# Nanobody mutations against a DUF4377 protein

The target is a DUF4377 domain-containing protein from *Flaviramulus basaltis*.

Target sequence: MPKNWNRKKLIIFLLIIGILLNCTKNNEISDVNIRLSNISDLNFENIIVNPGSSERVNYGNIDSGMFSDYKNFEKAYGYGFVELTANGEKYSIVPIDYVGESPLRDGDYTYQLDLVKRDGGYSELTINLIQE

Starting nanobody, numbered sequentially along the chain: QVQLVESGGGLVQAGASLRLSCAASGSGLNSMPGVFGWYRQAPGKQRELVAAINAFDDSTNYADSVKGRFTISRDRAKNMVYLQMNSLKPEDTAVYYCNFAEYRGGRYEDSWGQGTQVTVSS

In silico complex, binder last:
């Protein structure tokens, strides 16, 4: 018999851990996956993103017309910090805050990235959110 | 809202240097994020970007026509943005506008100064 009297307490302990793990799994409902899409005509290099979570994430390089892999976040917004290089020039989006905004619901999303001319001047980096 | 006041414009001869200043003030400036820009508009032409500086990391962008001649910079403590213009040419003649763009709600929100005239004589 692999169990003694103390294993009864161990089984109860494991059941309690199982309940706590199930609650932890319910907290994982904040499961937001974000990939990037480069719809510009330039290759993007050294892409760094913070979608409103605690840390910046490296997405690497994405050639024109291509997608990144998905990355997981506990919390993210419909836009975020993005920094990248294209054709030797640095571009960024730096959100000021998210006051009055709600984070994304759980699901799969694409930050569609483009370089768009602004006021007939320079190209600016833009994000268009796509829910998959 | 952010208020922007340009100064330092004037009449100069070709080849000269000039430094434009932009004083920024307002309730939105206690945050680092945003993009300061210098734009210019000559008579009969569209307003065009001259230089931009990202307030977060000081990264810069320049119009091709001014690369190597113009330098954008800022004094974070004084909320000042500068445009150092060297080797000025008659085609640099324009009204120069200071701009501040904040990224909020998924878009840029712009503030503009009233502009300062720069005239470069041949």
């Amino acid at each position: 018999m692999p169990k003694n009297w103390n294993r009864k307490k161990l089984i109860i302990f494991l059941l309690i851990i199982g309940i706590l793990l199930n609650c932890t799994k319910n907290n994982e409902i904040s499961d937001v996956n974000i990939r990037l899409s480069n719809i510009s005509d330039l290759n993007f290099e050294n892409i760094i993103v913070n979608p409103g979570s605690s840390e910046r994430v490296n997405y690497g390089n994405i050639d024109s017309g291509m997608f990144s892999d998905y990355k997981n976040f506990e919390k993210a917004y419909g836009y975020g910090f993005v920094e990248l290089t294209a054709n030797g020039e640095k571009y960024s989006i730096v959100p000021i805050d998210y006051v009055g905004e709600s984070p994304l619901r759980d699901g799969d999303y694409t930050y569609q990235l483009d370089l768009v001319k602004r006021d007939g001047g320079y190209s600016e980096l833009t994000i268009n959110l796509i829910q998959e | 809202q952010v208020q922007l006041v340009e100064s330092g414009g004037g009449l100069v001869q070709a080849g000269a240097s000039l430094r434009l200043s932009c004083a920024a003030s307002g309730s939105g400036l206690n945050s680092m994020p945003g993009v300061f820009g210098w734009y210019r508009q000559a008579p009969g032409k569209q307003r065009e970007l001259v230089a931009a500086i990202n307030a977060f990391d000081d990264s810069t962008n320049y119009a091709d026509s001014v690369k190597g001649r113009f330098t954008i910079s800022r004094d974070r403590a004084k909320n000042m943005v500068y445009l150092q213009m060297n080797s000025l040419k008659p085609e640099d003649t324009a009204v120069y506008y200071c701009n501040f763009a904040e990224y909020r709600g998924g878009r840029y929100e712009d503030s503009w100064g009233q502009g300062t005239q720069v005239t470069v004589s041949s």

All structures and outcomes here are computed, and none has been confirmed by experiment.

## Round 1

The binder's Phe56 (CDR2) rests on target Phe81 and Val94, while Arg104 (CDR3) lies against target Ile96 and forms a salt bridge with Asp97. What happens with leucine in place of Phe56 and asparagine in place of Arg104?

Result: The variant ranks far worse than the starting design, which remains the baseline. No reliable binding position emerges. Losing the ring, the charge or both could be responsible.

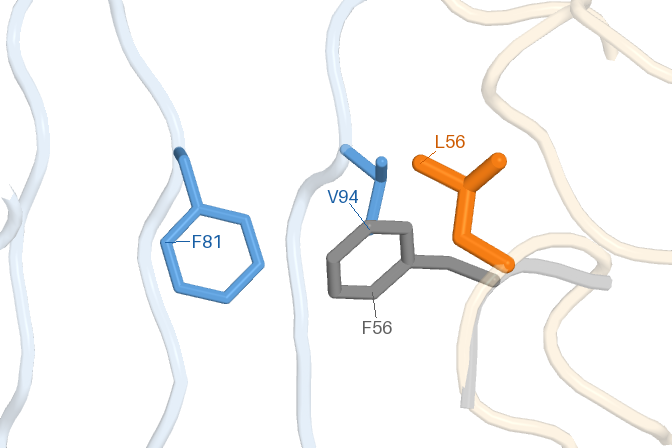
Leucine in place of Phe56, overlaid on the earlier pose near target Phe81 and Val94, with the old side chain gray, the new one orange and target residues blue. These views use one predicted model apiece and draw its polar contacts as dashes; the discussion ignores those that don't recur across predictions.

## Round 2

In CDR3, Tyr103 nestles against target Tyr79, Ile93 and Pro95, and its backbone hydrogen-bonds to that of Ile96. How does asparagine fare in its place?

Result: Computed binding falls sharply, and the mutation is dropped. The binder's placement becomes uncertain, probably because a small polar amide cannot cover this hydrophobic patch.

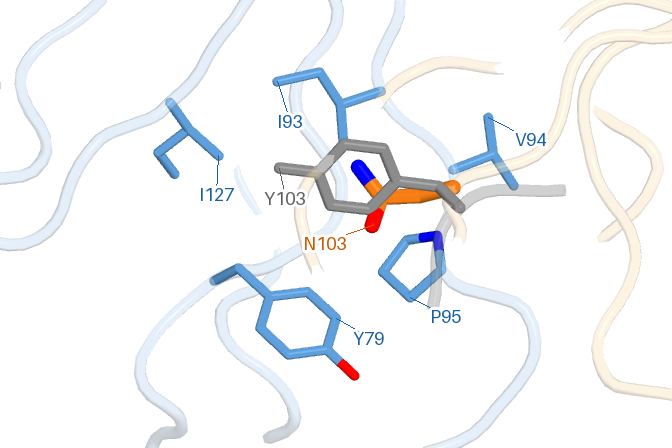
Asparagine in place of Tyr103, with target Tyr79, Ile93 and Pro95.

## Round 3

Asn54 in CDR2 hydrogen-bonds to target Ser92. What about serine in place of Asn54, with tryptophan in place of Tyr103 on the Tyr79 patch?

Result: The pair is predicted to be very harmful and is discarded. No dependable complex forms in the model. Serine may be too short or tryptophan too bulky.

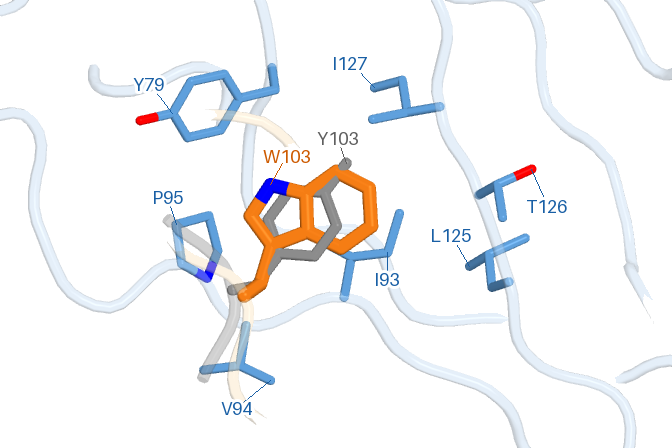
Tryptophan in place of Tyr103, with target Tyr79, Ile93 and Pro95.

## Round 4

The backbone of Gly105 in CDR3 hydrogen-bonds to target Tyr79. What follows from proline in its place, plus tyrosine in place of Asn54, the partner of target Ser92?

Result: This variant ranks far worse, leaving the baseline unchanged. Its docking is also unresolved. Proline restricts the backbone and lacks an amide hydrogen, while tyrosine needs extra room; either could interfere.

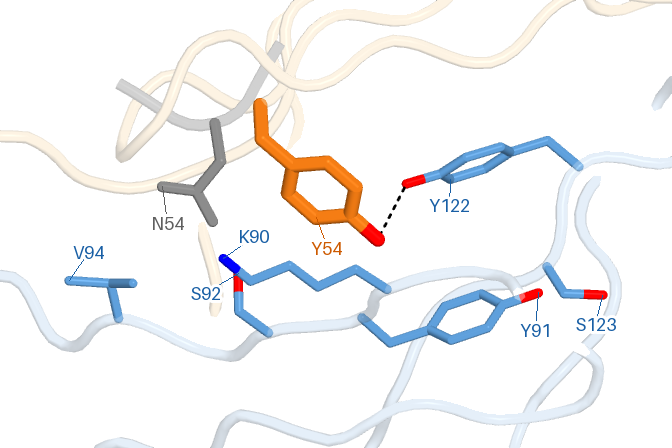
Tyrosine in place of Asn54, with target Lys90, Ser92 and Val94.

## Round 5

Pro33 in CDR1 touches target Val94 and Ile96. What does valine in its place do?

Result: The mutation is predicted to be helpful and enters the baseline. Val33 keeps the Val94 contact but loses Ile96, so the contacts do not explain the gain.

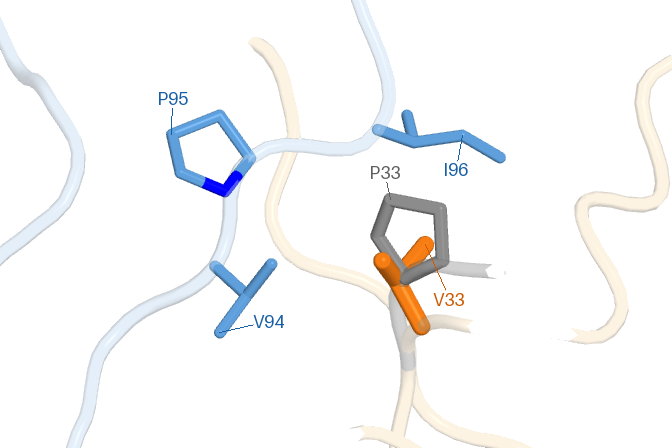
Valine in place of Pro33, with target Val94 and Ile96.

## Round 6

Asp57 in CDR2 now only grazes target Lys90, and Tyr108 in CDR3 leans on target Glu124. How do asparagine in place of Asp57 and tryptophan in place of Tyr108 compare?

Result: The variant is predicted to bind more tightly and becomes the baseline. Asn57 brushes target Lys90 and Ser92. Trp108 keeps Glu124, reaches Ile93 and hydrogen-bonds to the Leu125 backbone. Its larger ring and NH donor plausibly suit these strands, though the pair shares the credit.

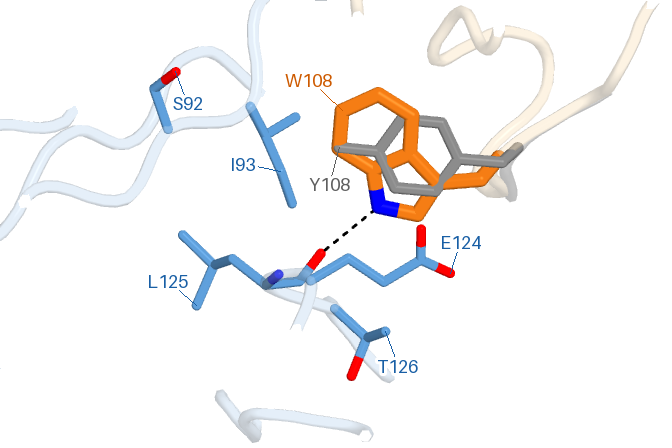
Tryptophan in place of Tyr108, with target Ile93, Glu124 and Leu125.

## Round 7

The binder's Val33 sits against target Val94. What is the effect of alanine in its place?

Result: The change is predicted to be harmless but no better, so valine stays. Alanine still reaches Val94, suggesting that a methyl group suffices.

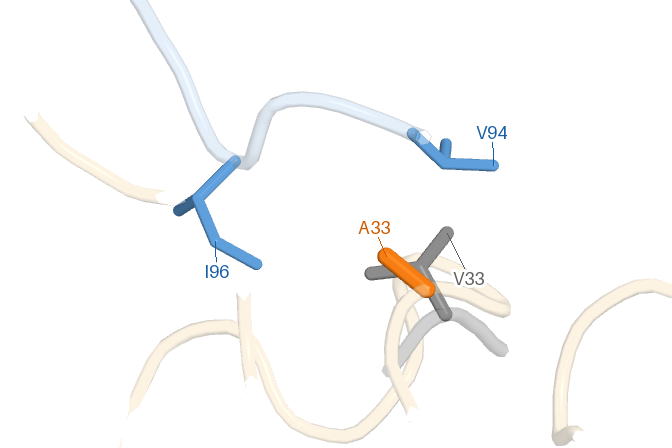
Alanine in place of Val33, with target Val94 and Ile96.

## Round 8

Val35 in CDR1 skims target Tyr122, while Tyr103 meets target Tyr79, Ile93 and the Ile96 backbone. What about proline in place of Val35 and phenylalanine in place of Tyr103?

Result: Computed binding goes down, and neither is kept. Yet Pro35 settles against Tyr122, Phe103 preserves the old contacts, and binder Ser31 gains target Ile96. The contacts leave this decline unexplained.

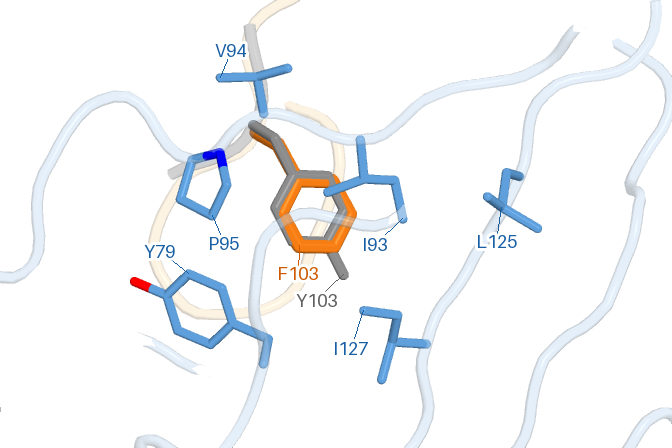
Phenylalanine in place of Tyr103, with target Tyr79 and Ile93.

## Round 9

Val35 lies at the edge of target Tyr122, and Gly105 bonds through its backbone to target Tyr79. How does leucine in place of each perform?

Result: The variant is predicted to bind more weakly and is set aside. Leu35 presses against Tyr122, and Leu105 retains the hydrogen bond while meeting target Glu101. Lost glycine flexibility, or a greasy group beside that acid, may offset the added contact.

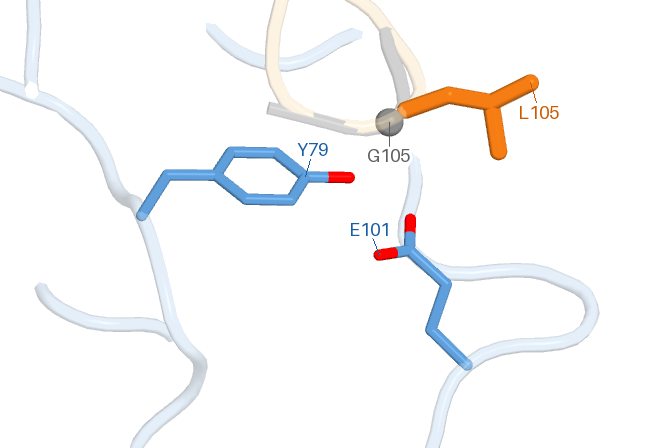
Leucine in place of Gly105, with target Tyr79 and Glu101.

## Round 10

Neither Ala55 nor Asp58 in CDR2 touches the target consistently. What comes of threonine in place of Ala55 and glycine in place of Asp58?

Result: The variant ranks better, and both mutations join the baseline. Neither new residue makes a lasting contact, but neighbouring Phe56 gains target Ser92. The benefit may come indirectly, through loop shape.

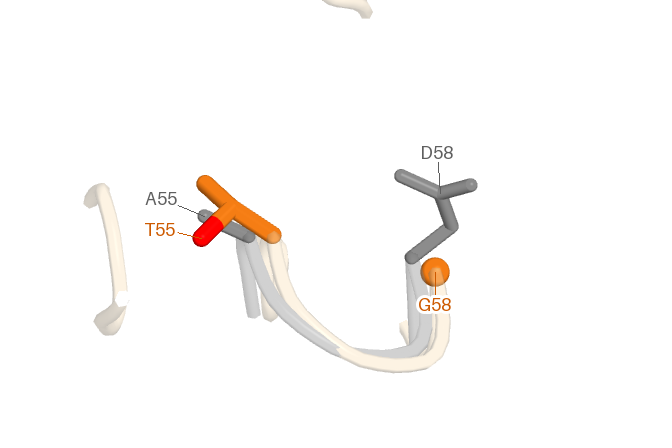
Threonine in place of Ala55 and glycine in place of Asp58, with no target residue close enough to draw.

## Round 11

Phe56 now covers target Phe81, Ser92 and Val94, and Tyr103 still meets Tyr79, Ile93 and the Ile96 backbone. What about leucine in place of Phe56 and phenylalanine in place of Tyr103?

Result: The pair is predicted to bind worse, so the baseline stands. Leu56 retains only Val94, whereas Phe103 keeps the old contacts and adds Pro95. The missing ring at 56 is a plausible cause, although Phe103 also appears in the weaker-ranked variant of round 8.

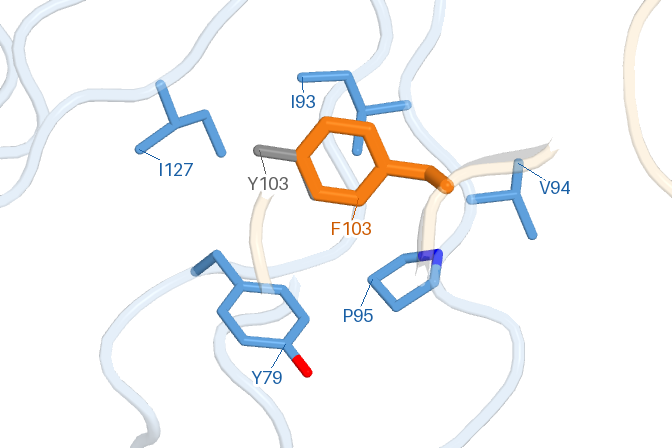
Phenylalanine in place of Tyr103, with target Tyr79, Ile93 and Pro95.

## Round 12

Val35 now rests on target Tyr122, and Arg104 engages target Ile96 and Asp97. What happens with lysine in place of Val35 and leucine in place of Arg104?

Result: Computed binding drops steeply, and both are rejected. Lys35 only grazes Tyr122 and Glu124; Leu104 keeps Ile96 but cannot form the salt bridge. The binder shifts, its Ala52 and Asn61 leaving target Tyr122 and its Phe56 leaving Ser92. Both the lost ion pair and the new charge beside Tyr122 could contribute.

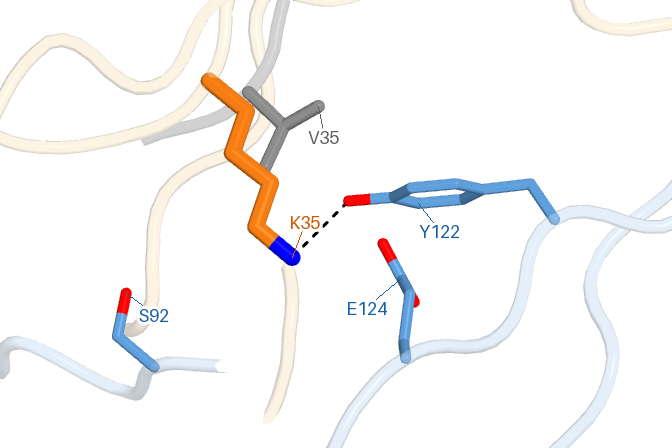
Lysine in place of Val35, with target Tyr122 and Glu124.

## Round 13

Ser59 in CDR2 brushes target Lys90, and Asp110 in CDR3 forms a salt bridge with target Arg118. How do threonine in place of Ser59 and methionine in place of Asp110 fare?

Result: The variant is predicted to bind far more weakly and is dropped. Thr59 still brushes Lys90, but Met110 merely skims Glu124. The binder moves, separating its Tyr39 from target Arg118, Ala52 from Tyr122 and Phe56 from Ser92. The broken salt bridge is the likelier cause.

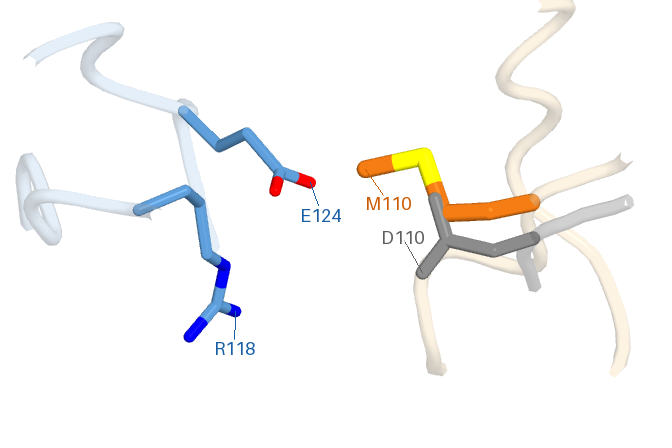
Methionine in place of Asp110, with target Arg118 and Glu124.

## Round 14

In CDR3, Glu102 lies against target Ile96, and Gly105 now lightly touches target Tyr79 and Glu101. What about arginine in place of Glu102 and tryptophan in place of Gly105?

Result: The pair ranks worse and is not adopted. Arg102 keeps Ile96, while Trp105 only grazes Tyr79, Val99 and Glu101. Binder Tyr103 loses its backbone bond to Ile96, and Phe56 loses Ser92. Added bulk or reversed charge may distort CDR3.

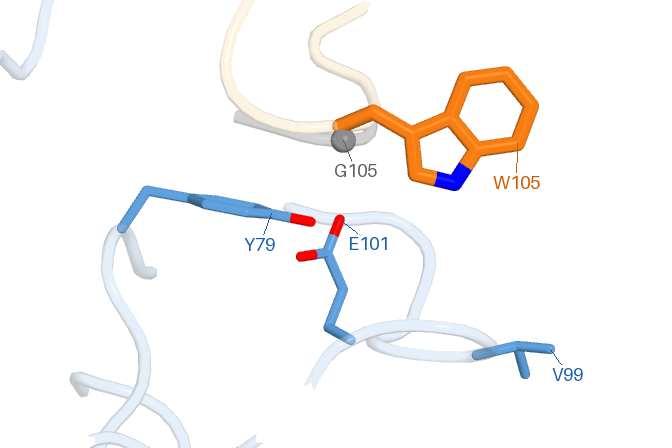
Tryptophan in place of Gly105, with target Tyr79, Val99 and Glu101.

## Round 15

Val33 contacts target Val94, and Asn57 skims target Lys90 and Ser92. What follows from restoring proline in place of Val33 and aspartate in place of Asn57?

Result: Computed binding is about level, and the baseline stays. Pro33 regains Ile96, and Asp57 grazes only Lys90. Valine's earlier advantage may depend on context, and Trp108 looks the likelier contributor in round 6, though these reversals could offset each other.

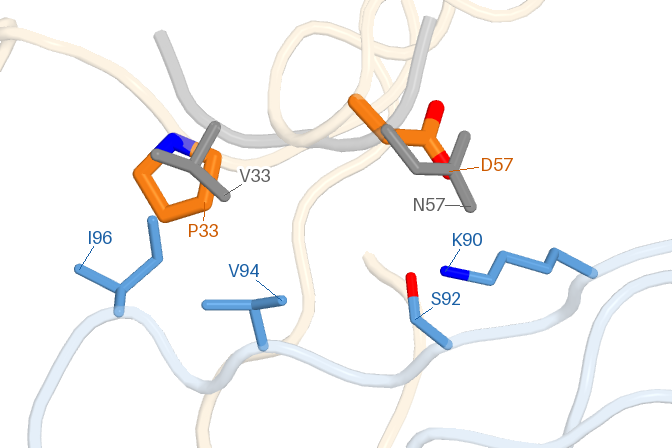
Proline in place of Val33 and aspartate in place of Asn57, with target Lys90, Ser92, Val94 and Ile96.

## Round 16

Val35 sits on target Tyr122, and Ser59 lightly touches target Lys90. How do isoleucine in place of Val35 and glycine in place of Ser59 compare?

Result: The variant ranks roughly level and is not carried forward. Ile35, branched like valine, preserves the Tyr122 contact. Gly59 loses the touch on Lys90, which seems dispensable.

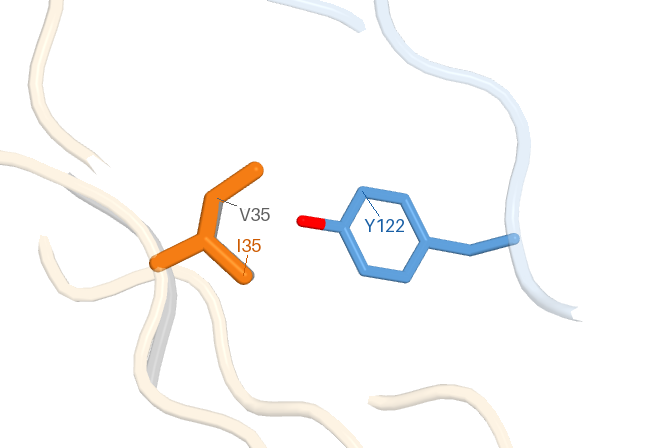
Isoleucine in place of Val35, with target Tyr122.

## Round 17

Arg104 meets target Ile96 and pairs with Asp97, while Asp110 pairs with target Arg118. What happens with lysine in place of Arg104 and glutamate in place of Asp110?

Result: The pair is predicted to be severely harmful, and the baseline holds. No trustworthy binding position emerges. Both charges survive, so length or hydrogen-bond geometry probably matters at one or both sites.

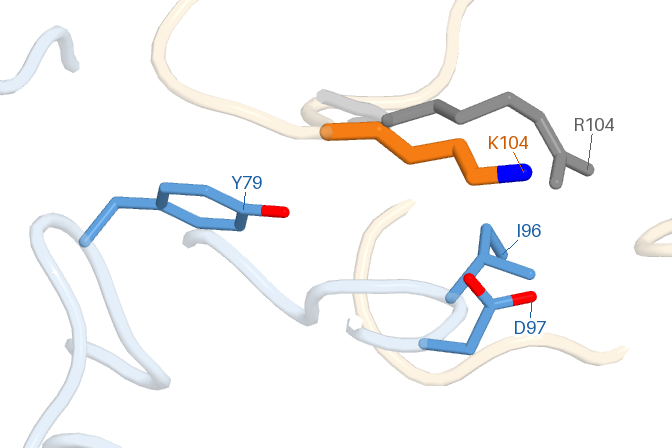
Lysine in place of Arg104, overlaid on the earlier pose near target Tyr79, Ile96 and Asp97.

## The final design

The best design comes from round 10 and carries Val33, Thr55, Asn57, Gly58 and Trp108. It ranks far better than the start, with a confidently predicted interface.

Final sequence: QVQLVESGGGLVQAGASLRLSCAASGSGLNSMVGVFGWYRQAPGKQRELVAAINTFNGSTNYADSVKGRFTISRDRAKNMVYLQMNSLKPEDTAVYYCNFAEYRGGRWEDSWGQGTQVTVSS

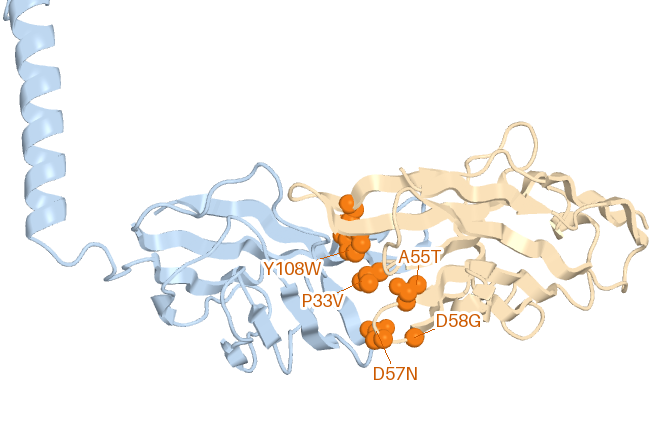
The final complex, with the target pale blue, the binder pale orange and side chains that differ from the start as orange spheres.

## What the predictions favor

The predictions favor aromatic binder residues along the target's strands: Tyr103 against Tyr79 and Ile93, Phe56 over Phe81, Ser92 and Val94, and Trp108 reaching Ile93, Glu124 and the Leu125 backbone. They also favor binder Arg104 opposite target Asp97 and Asp110 opposite Arg118, which binder Tyr39 also hydrogen-bonds.

Target Tyr122 is met by binder Val35, Leu49, Ala52 and Asn61. Valine or isoleucine suits position 35, and small nonpolar residues suit 33. Thr55 with Gly58 is favored despite making no steady contact.

The clearest thing to avoid is a small polar residue at 103. Replacing Asn54, Phe56 or Gly105, or altering the salt bridges even conservatively, also looks risky, though that evidence comes entirely from paired mutations.